A binder for this site on FbpA, the Fur-regulated basic protein from Brevibacillus, faced a chemically mixed surface. Acidic and basic side chains lay among nonpolar ones, spread over helices, loops and a short stretch of strand. Covering nonpolar surface is usually favorable, but any polar group buried along with it gives up water and needs a new partner, so shape and chemistry had to be matched together.

The target sequence was: MTDEQLAILKSFGFCMEQGQVKHLKLGIVTDSKEFAGFSSAEELRAHVKALLRTQCQWKRGKETEGM

The binder was a nanobody (VHH), which started as: QVQLQESGGGLVQPGGSLRLSCAASGRTLHEILVSWFRQAPGKEREFVATAVLSEPYTFYADSVQGRFTVSRDNAKNTVYLQMNSLKPEDTAVYYCAIHSEQSRFFTIPYWGQGTQVTVSS

This is the structural model for those sequences.
């Protein structure tokens, strides 16, 4: 992972720990392979926004099922 | 552990088309987000596409924009990558990564094992 890619992930609230990419506030944990190979900052940001968007939808759906 | 397997790869001439499939072994997943990556020999893994399956949000790498399309067949519970106007530089092993609500940790994707696509005359 490049320094630029890491800076972009950090701007969305992610951190790196032992090869894992984490968003502690939102409870996201994945491996760094998912963030490799983006040719531009725009591509990486688009993928990250998709992840954040679906995590919010999944969490709302899970809470509704639990009620 | 659930593992995905891509299929539909093969040898095709420049300008040709292929459709890759991504499916879970022995278990149906409720796919929420699919991503496609590829890796050519001696190169780093490269992003190809991302699609949120519950809404019209899809993003493609510039190198494939307008030629590749991500889709899903709800009846077959299968995710596809339609590749048109193939070029020699599209030659690679293609991988899918799927985020599914069946995972206890949704944010950890299931990864495929890869399928070879070769574009050559």
């Amino acid at each position: 992972m490049t320094d630029e890619q890491l800076a972009i992930l950090k701007s969305f609230g992610f951190c790196m720990e032992q090869g894992q990419v984490k968003h502690l506030k939102l409870g996201i944990v994945t491996d760094s392979k998912e963030f490799a190979g983006f040719s531009s900052a725009e591509e990486l940001r688009a993928h990250v926004k998709a992840l954040l968007r679906t995590q919010c939808q999944w969490k709302r759906g899970k809470e509704t099922e639990g009620m | 552990q659930v593992q995905l397997q891509e299929s539909g790869g093969g040898l095709v001439q420049p300008g040709g088309s292929l459709r890759l499939s991504c499916a879970a072994s022995g278990r149906t997943l409720h796919e929420i987000l699919v991503s496609w990556f590829r890796q050519a020999p001696g190169k780093e893994r490269e992003f190809v596409a991302t699609a949120v399956l519950s809404e019209p949000y899809t993003f493609y790498a510039d190198s494939v924009q307008g030629r590749f399309t991500v889709s899903r067949d709800n009846a077959k519970n299968t995710v596809y990558l339609q590749m048109n106007s193939l070029k020699p530089e599209d030659t690679a092993v293609y991988y899918c990564a799927i985020h599914s609500e069946q995972s206890r940790f949704f944010t950890i994707p299931y990864w495929g094992q890869g399928t070879q696509v070769t574009v050559s005359s």

All the structures and binding effects described here came from computational prediction, and none was measured in a laboratory. Residues are numbered sequentially along each chain, without an antibody numbering scheme. A script chose the mutations, and each variant was built on and compared with the best design so far, which I call the working design.

When Phe105→Asp was introduced into the binder's CDR3, the prediction was looser binding. Neither the starting design nor this variant could be placed reliably on the target, so there were no contacts to explain the result. The mutation exchanged an aromatic ring for a small charged group that is costly to bury, which may have made the loop a poorer partner for nonpolar surface. The starting sequence remained the working design.

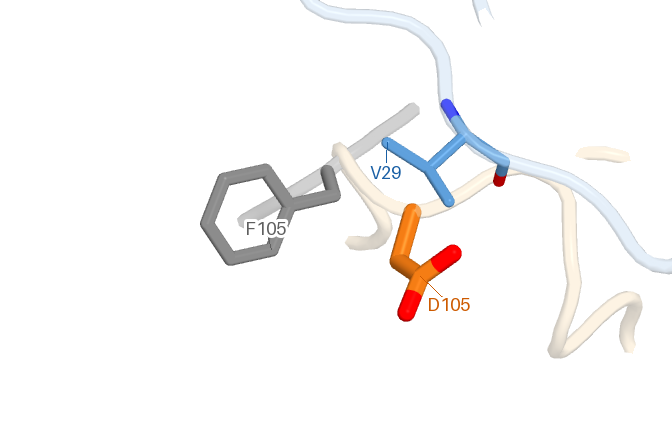
Phe105→Asp is shown near target Val29, with the old side chain in gray, the new one in orange and target residues in blue, as in all the close-ups. Only one of the repeated predictions is pictured each time, with dashes for its possible hydrogen bonds; only those that persist from model to model count as bonds in the text.

The next change was Ser103→Arg/Phe106→Ile, both in CDR3, and its predicted effect was a tighter hold on the target. The binder now took up a well-defined position, in which Ile106 lay against target Thr54 and Gln55 while Arg103 only grazed target Trp58. A compact, branched side chain may have suited that helix better than a phenyl ring, but the mutations arrived together and neither could be credited alone. Both were carried forward.

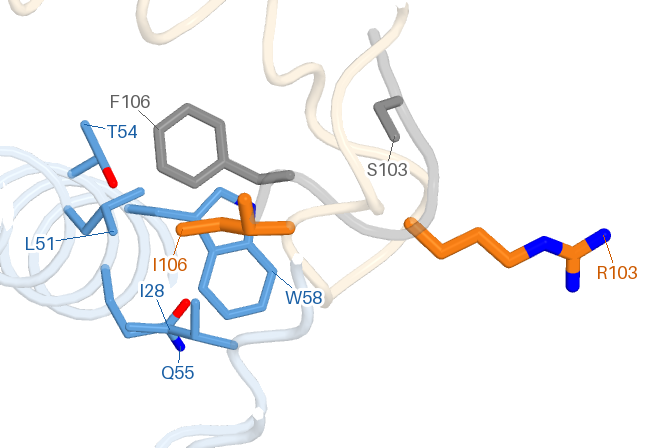
Ser103→Arg/Phe106→Ile is shown with target Ile28, Leu51, Thr54, Gln55 and Trp58.

Tyr57→Arg/Arg103→Trp, in CDR2 and CDR3 respectively, greatly weakened predicted binding. In the working design, Tyr57 had rested on target Ala46, Ala50 and Arg53 and hydrogen-bonded to the backbone of that Ala46, whereas Arg103 had only brushed target Trp58. The variant had no dependable binding geometry. Losing the ring and bringing a positive charge toward target Arg53 was a plausible cause, although the new tryptophan could also have contributed. Neither mutation was kept.

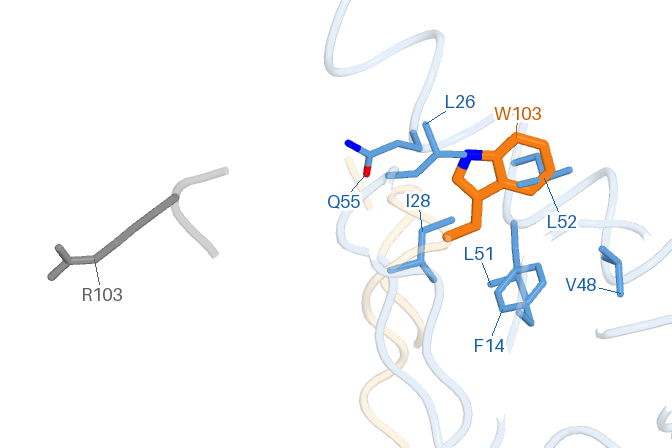
Arg103→Trp is overlaid on the earlier design's pose, with target residues including Phe14, Leu26, Ile28, Leu51 and Gln55.

With Val52→Tyr alone in CDR2, the model gave much looser binding. Val52 had sat against target Ala50 and Thr54, small residues one helical turn apart, and with tyrosine there the complex was no longer predicted with confidence. Small side chains let a partner come close to a helix, so I infer that the large ring was hard to accommodate at that distance. Valine stayed.

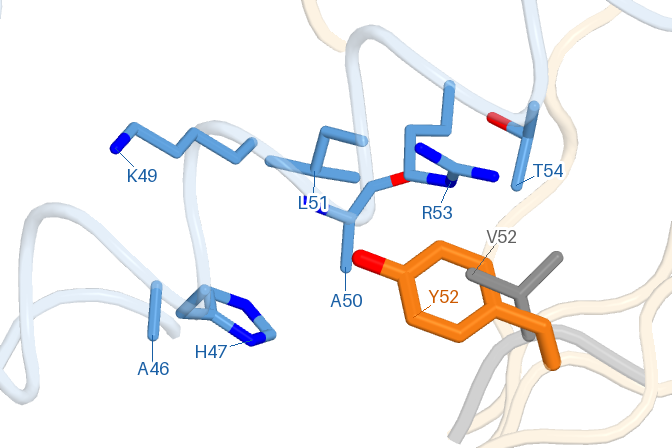
Val52→Tyr is overlaid on the earlier design's pose, beside target residues including His47, Ala50, Arg53 and Thr54.

For Leu33→Tyr/Arg104→Tyr, the computed effect was a far looser hold. Leu33 in CDR1 had covered target Ala50, Leu51 and Thr54, and Arg104 in CDR3 had leaned on target Trp58. No reliable placement survived the pair of mutations. Leucine seemed well matched to its largely nonpolar patch, where tyrosine would add bulk and a hydroxyl needing a partner, but the loss of Arg104 could have mattered too. The working design was unchanged.

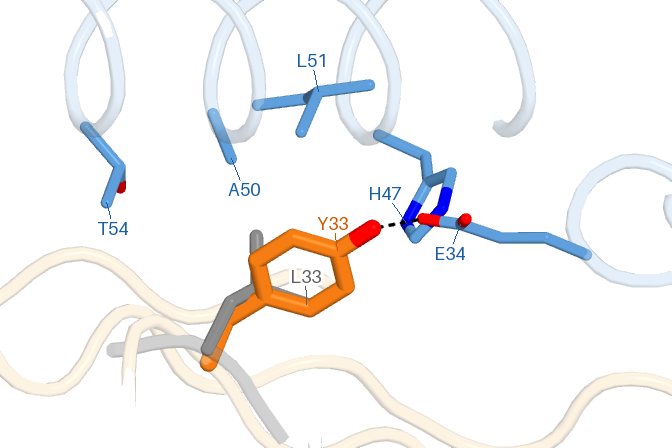
Leu33→Tyr is shown with target Glu34, His47, Ala50, Leu51 and Thr54.

Ile32→Arg/Leu33→Tyr in the binder's CDR1 weakened modelled binding. Ile32 had touched target Thr54, at the edge of the patch occupied by Leu33, and the variant's position on the target became uncertain. Neighboring aliphatic residues had both become larger and more polar, which probably spoiled their fit against the helix. The blame could not be divided between them, and both were dropped.

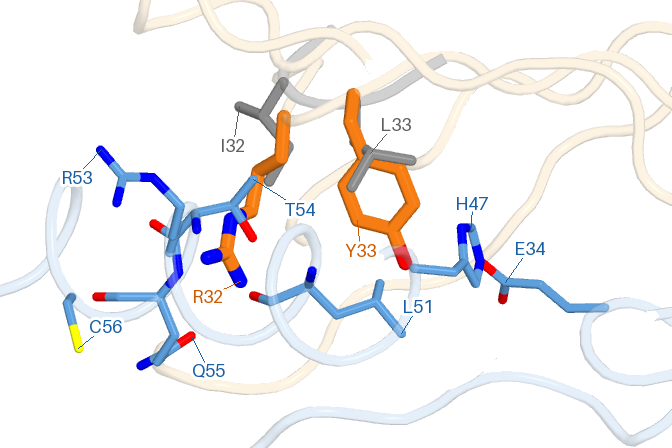
Ile32→Arg/Leu33→Tyr is overlaid on the earlier design's pose, with target residues including Glu34, His47, Leu51 and Thr54.

When Leu33→Phe/Phe105→Trp was introduced, much looser binding was predicted. Beforehand, Leu33 had its patch on target Ala50, Leu51 and Thr54, and Phe105 lay over target Gly27 in the strand; afterward, no trustworthy contacts could be assigned. Phenylalanine has no hydroxyl, so if position 33 was responsible both here and in the tyrosine variants, ring size or shape was a likelier cause than polarity. That remained an inference, since Leu33 was never mutated alone. This pair was also set aside.

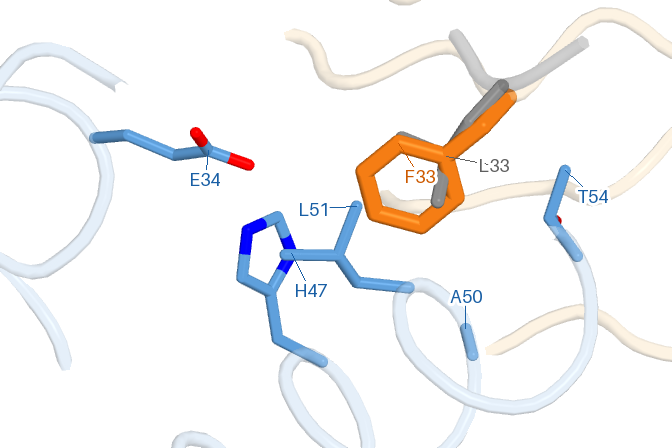
Leu33→Phe is shown with target Glu34, His47, Ala50, Leu51 and Thr54.

The change Ile108→Arg/Pro109→Tyr, at the end of CDR3, gave a tighter predicted hold. Ile108 had made a backbone-to-backbone hydrogen bond with target Val29 and touched both it and target Thr30, which Pro109 also contacted. In the variant, Arg108 still lay against target Val29, but the backbone bond passed to Tyr109, which also contacted target Thr30 and Glu34. Proline lacks a backbone NH, so replacing it may have allowed better pairing with the strand, though the two mutations were not separated.

The rest of the interface shifted as well. Binder Ile32, Phe59 and Phe105 gained contact with target Trp58, His47 and Glu63 respectively, while binder Phe47, Thr50 and Val52 lost their packing against target Glu43, His47 and Ala50. This variant became the working design.

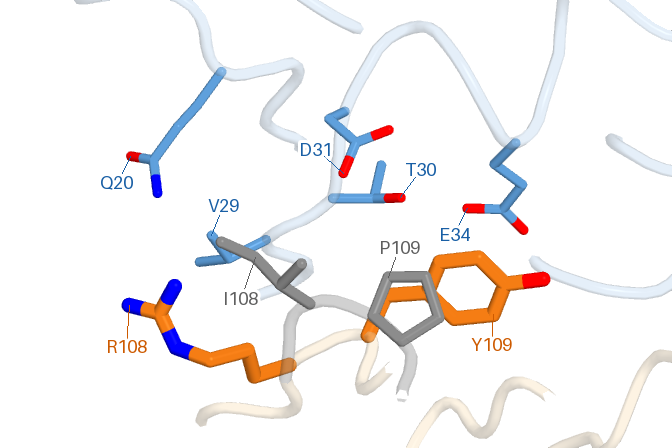
Ile108→Arg/Pro109→Tyr is shown with target Gln20, Val29, Thr30, Asp31 and Glu34.

Val52→Tyr/His99→Arg weakened predicted binding. Where Val52 had touched target Thr54, Tyr52 lay on target Ala50 and hydrogen-bonded to target His47. In CDR3, His99 had hydrogen-bonded to target Glu34 and nestled against it and target Leu51; Arg99 instead formed a salt bridge with that glutamate and a hydrogen bond to target Thr30. Meanwhile, binder Leu33 came away from target Leu51, binder Phe59 left target His47, and framework Phe47 lost its backbone hydrogen bond with target Gly37. The new polar contacts apparently did not repay those losses, and the pair was not retained.

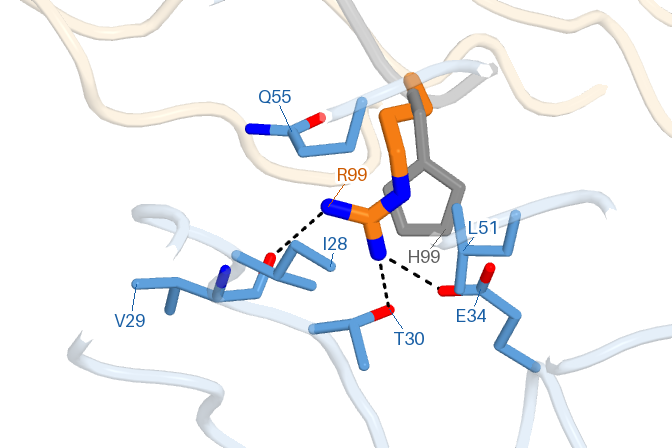
His99→Arg is shown with target Ile28, Val29, Thr30, Glu34, Leu51 and Gln55.

When Val52→Tyr was introduced by itself into the same working design, the prediction was much looser binding. The valine's contact with target Thr54 gave way to a complex with no settled arrangement, again consistent with a ring too large for the existing fit. Tyrosine had fared less badly alongside Arg99, perhaps because that combination allowed a rearranged interface with room for it. Val52 was kept.

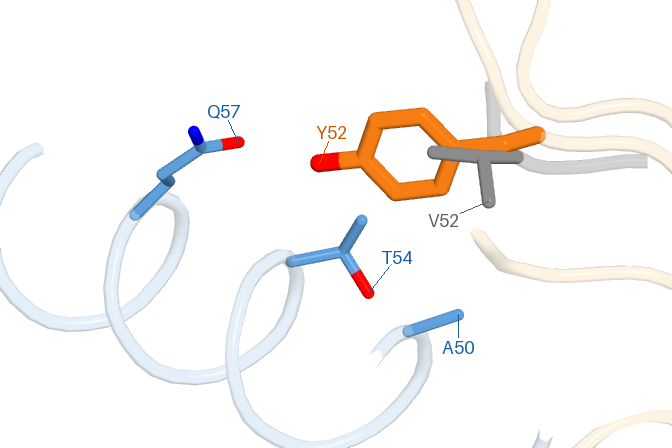
Val52→Tyr is overlaid on the earlier design's pose, near target Ala50, Thr54 and Gln57.

For Val52→Tyr/Glu101→Pro, the expected hold was far looser. Glu101 in CDR3 had lain against target Trp58 and formed a salt bridge with target Lys62, and Val52 had met target Thr54. The variant could not be positioned with confidence. Proline removed the charge and restricted the backbone, but tyrosine alone had already caused a large drop, so the separate cost of proline was unknown. Neither went forward.

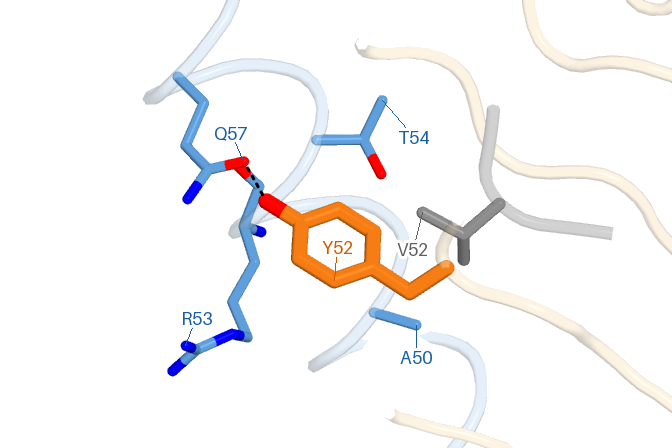
Val52→Tyr is shown with target Ala50, Arg53, Thr54 and Gln57.

Ser54→Gly in the binder's CDR2 weakened computed binding. The serine had hydrogen-bonded to target Gln57, whereas glycine made no consistent contact. Framework Trp111 picked up contact with target Glu34, evidently without making up the difference. The lost hydrogen bond was the simplest explanation, with added loop flexibility another possibility. Serine stayed in the working design.

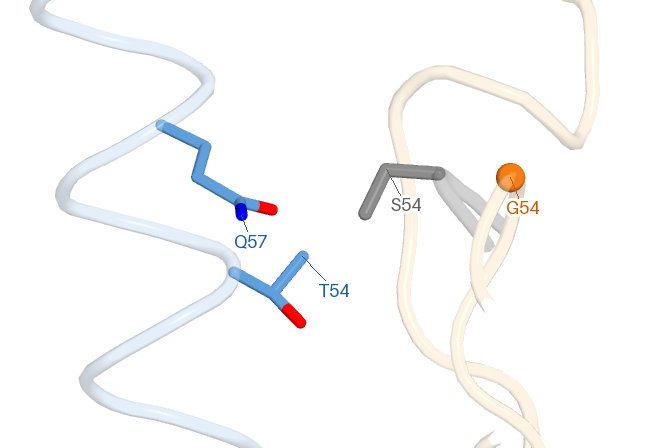
Ser54→Gly is shown with target Thr54 and Gln57.

With Glu55→Asp/Tyr109→Lys, the model gave much looser binding. Glu55 in CDR2 had formed a salt bridge with target Arg53, and Tyr109 had bonded to the backbone of target Val29 while covering target Thr30 and Glu34. No convincing complex emerged for the variant. Aspartate kept the charge but shortened its reach, and lysine gave up the ring's broad surface, so either could have been responsible. Both were discarded.

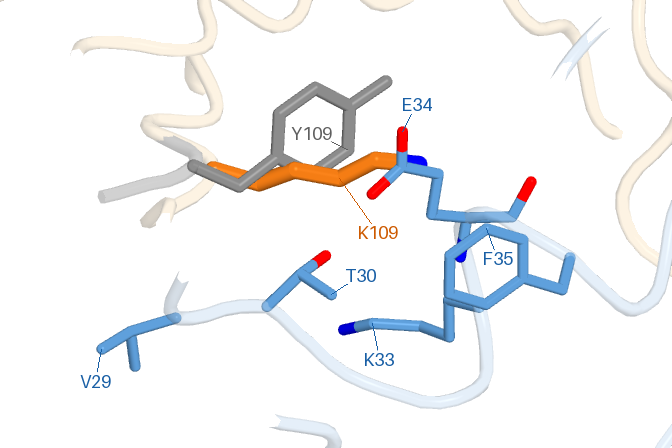
Tyr109→Lys is overlaid on the earlier design's pose, with target Val29, Thr30, Lys33, Glu34 and Phe35.

The next change was Pro56→Gly in CDR2, and its predicted effect was a far tighter hold. Neither residue made steady contact with the target, so direct contacts did not explain the gain. Elsewhere, the backbone of binder Ile32 gained a hydrogen bond to target Thr54, binder Leu33 settled against the same threonine, and framework Phe47 regained contact with target Glu43. Binder Asp62 also ceased to lie close to target Glu43, easing a likely repulsion, although binder His30 and Phe59 lost contact with target Trp58 and His47 respectively. My inference is that freeing the backbone from proline let the binder seat itself better. Gly56 joined the working design.

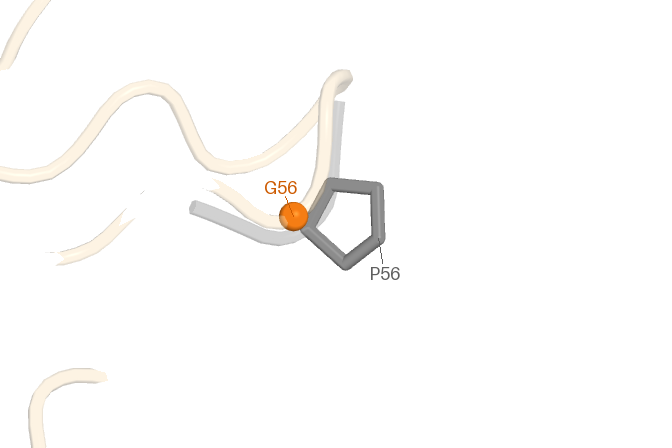
Pro56→Gly is shown with no target residue close enough to be drawn.

Ile32→Arg alone in CDR1 weakened predicted binding. Isoleucine had contacted target Thr54 and Trp58 while its backbone hydrogen-bonded to the threonine; arginine kept only the tryptophan contact. Binder Leu33 also left target Thr54, binder Arg104 and Phe105 lost their interactions with target Lys62, and binder Asp62 again approached target Glu43. The long, charged side chain seemed to disturb the seating well beyond its own position, so isoleucine was retained.

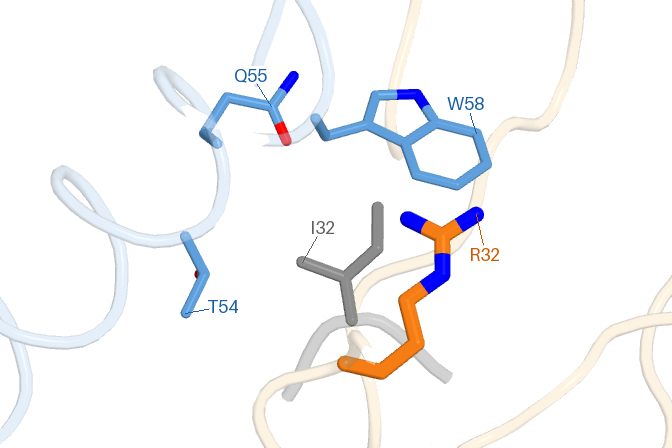
Ile32→Arg is shown with target Thr54, Gln55 and Trp58.

When Ile32→Asn/Tyr109→Arg was introduced, much looser binding was predicted. Ile32 had engaged target Thr54 and Trp58, and Tyr109 had engaged target Val29, Thr30 and Glu34, but the variant had no reliable placement. Stripping nonpolar surface from both regions was a plausible cause, though their shares could not be separated. As with lysine, a positive charge at position 109 did not rescue the variant, despite the nearby target Glu34. The working design stood.

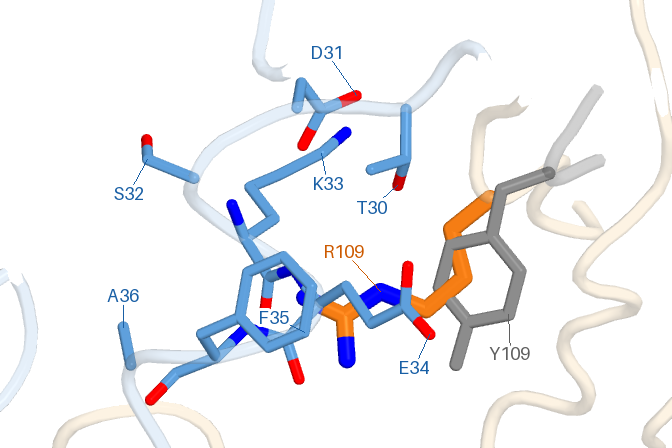
Tyr109→Arg is overlaid on the earlier design's pose, with target residues including Val29, Thr30, Asp31, Lys33 and Glu34.

The best design overall carried Pro56→Gly/Ser103→Arg/Phe106→Ile/Ile108→Arg/Pro109→Tyr. It was predicted to bind far better than the start, with a confidently modelled interface.

Its sequence was: QVQLQESGGGLVQPGGSLRLSCAASGRTLHEILVSWFRQAPGKEREFVATAVLSEGYTFYADSVQGRFTVSRDNAKNTVYLQMNSLKPEDTAVYYCAIHSEQRRFITRYYWGQGTQVTVSS

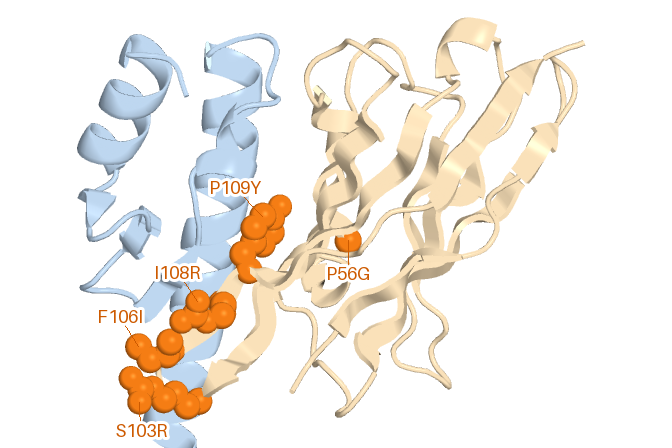
The whole final complex is shown with the target in pale blue, the binder in pale orange and the side chains that differ from the start as orange spheres.

Taken together, the predictions favored modest aliphatic side chains against the target helix bearing Ala50, Leu51 and Thr54, supplied by binder Ile32, Leu33 and Val52. Beside them, binder Tyr57 laid a ring on target Ala50, and binder His99 hydrogen-bonded to target Glu34 while touching target Leu51. Glutamates at binder positions 55 and 101 met the positive charges of target Arg53 and Lys62. Framework Phe37 and Phe47, never mutated, added aromatic contact with target Phe38.

Along the target's strand, the favored arrangement relied on backbone hydrogen bonds, from binder Thr107 to target Gly27 and Val29 and from binder Tyr109 to target Val29, with the tyrosine also covering target Thr30 and Glu34. In CDR2, glycine was preferred over proline at position 56, but not over serine at position 54, which had a hydrogen bond to lose when it was tested.

The clearest things to avoid, each predicted from a single mutation, were tyrosine at binder position 52, arginine at 32, glycine at 54 and, in the starting design, aspartate at 105. Aromatic rings at 33, arginine at 57, aspartate at 55 and basic residues at 109 also looked unfavorable, although that evidence came only from paired mutations.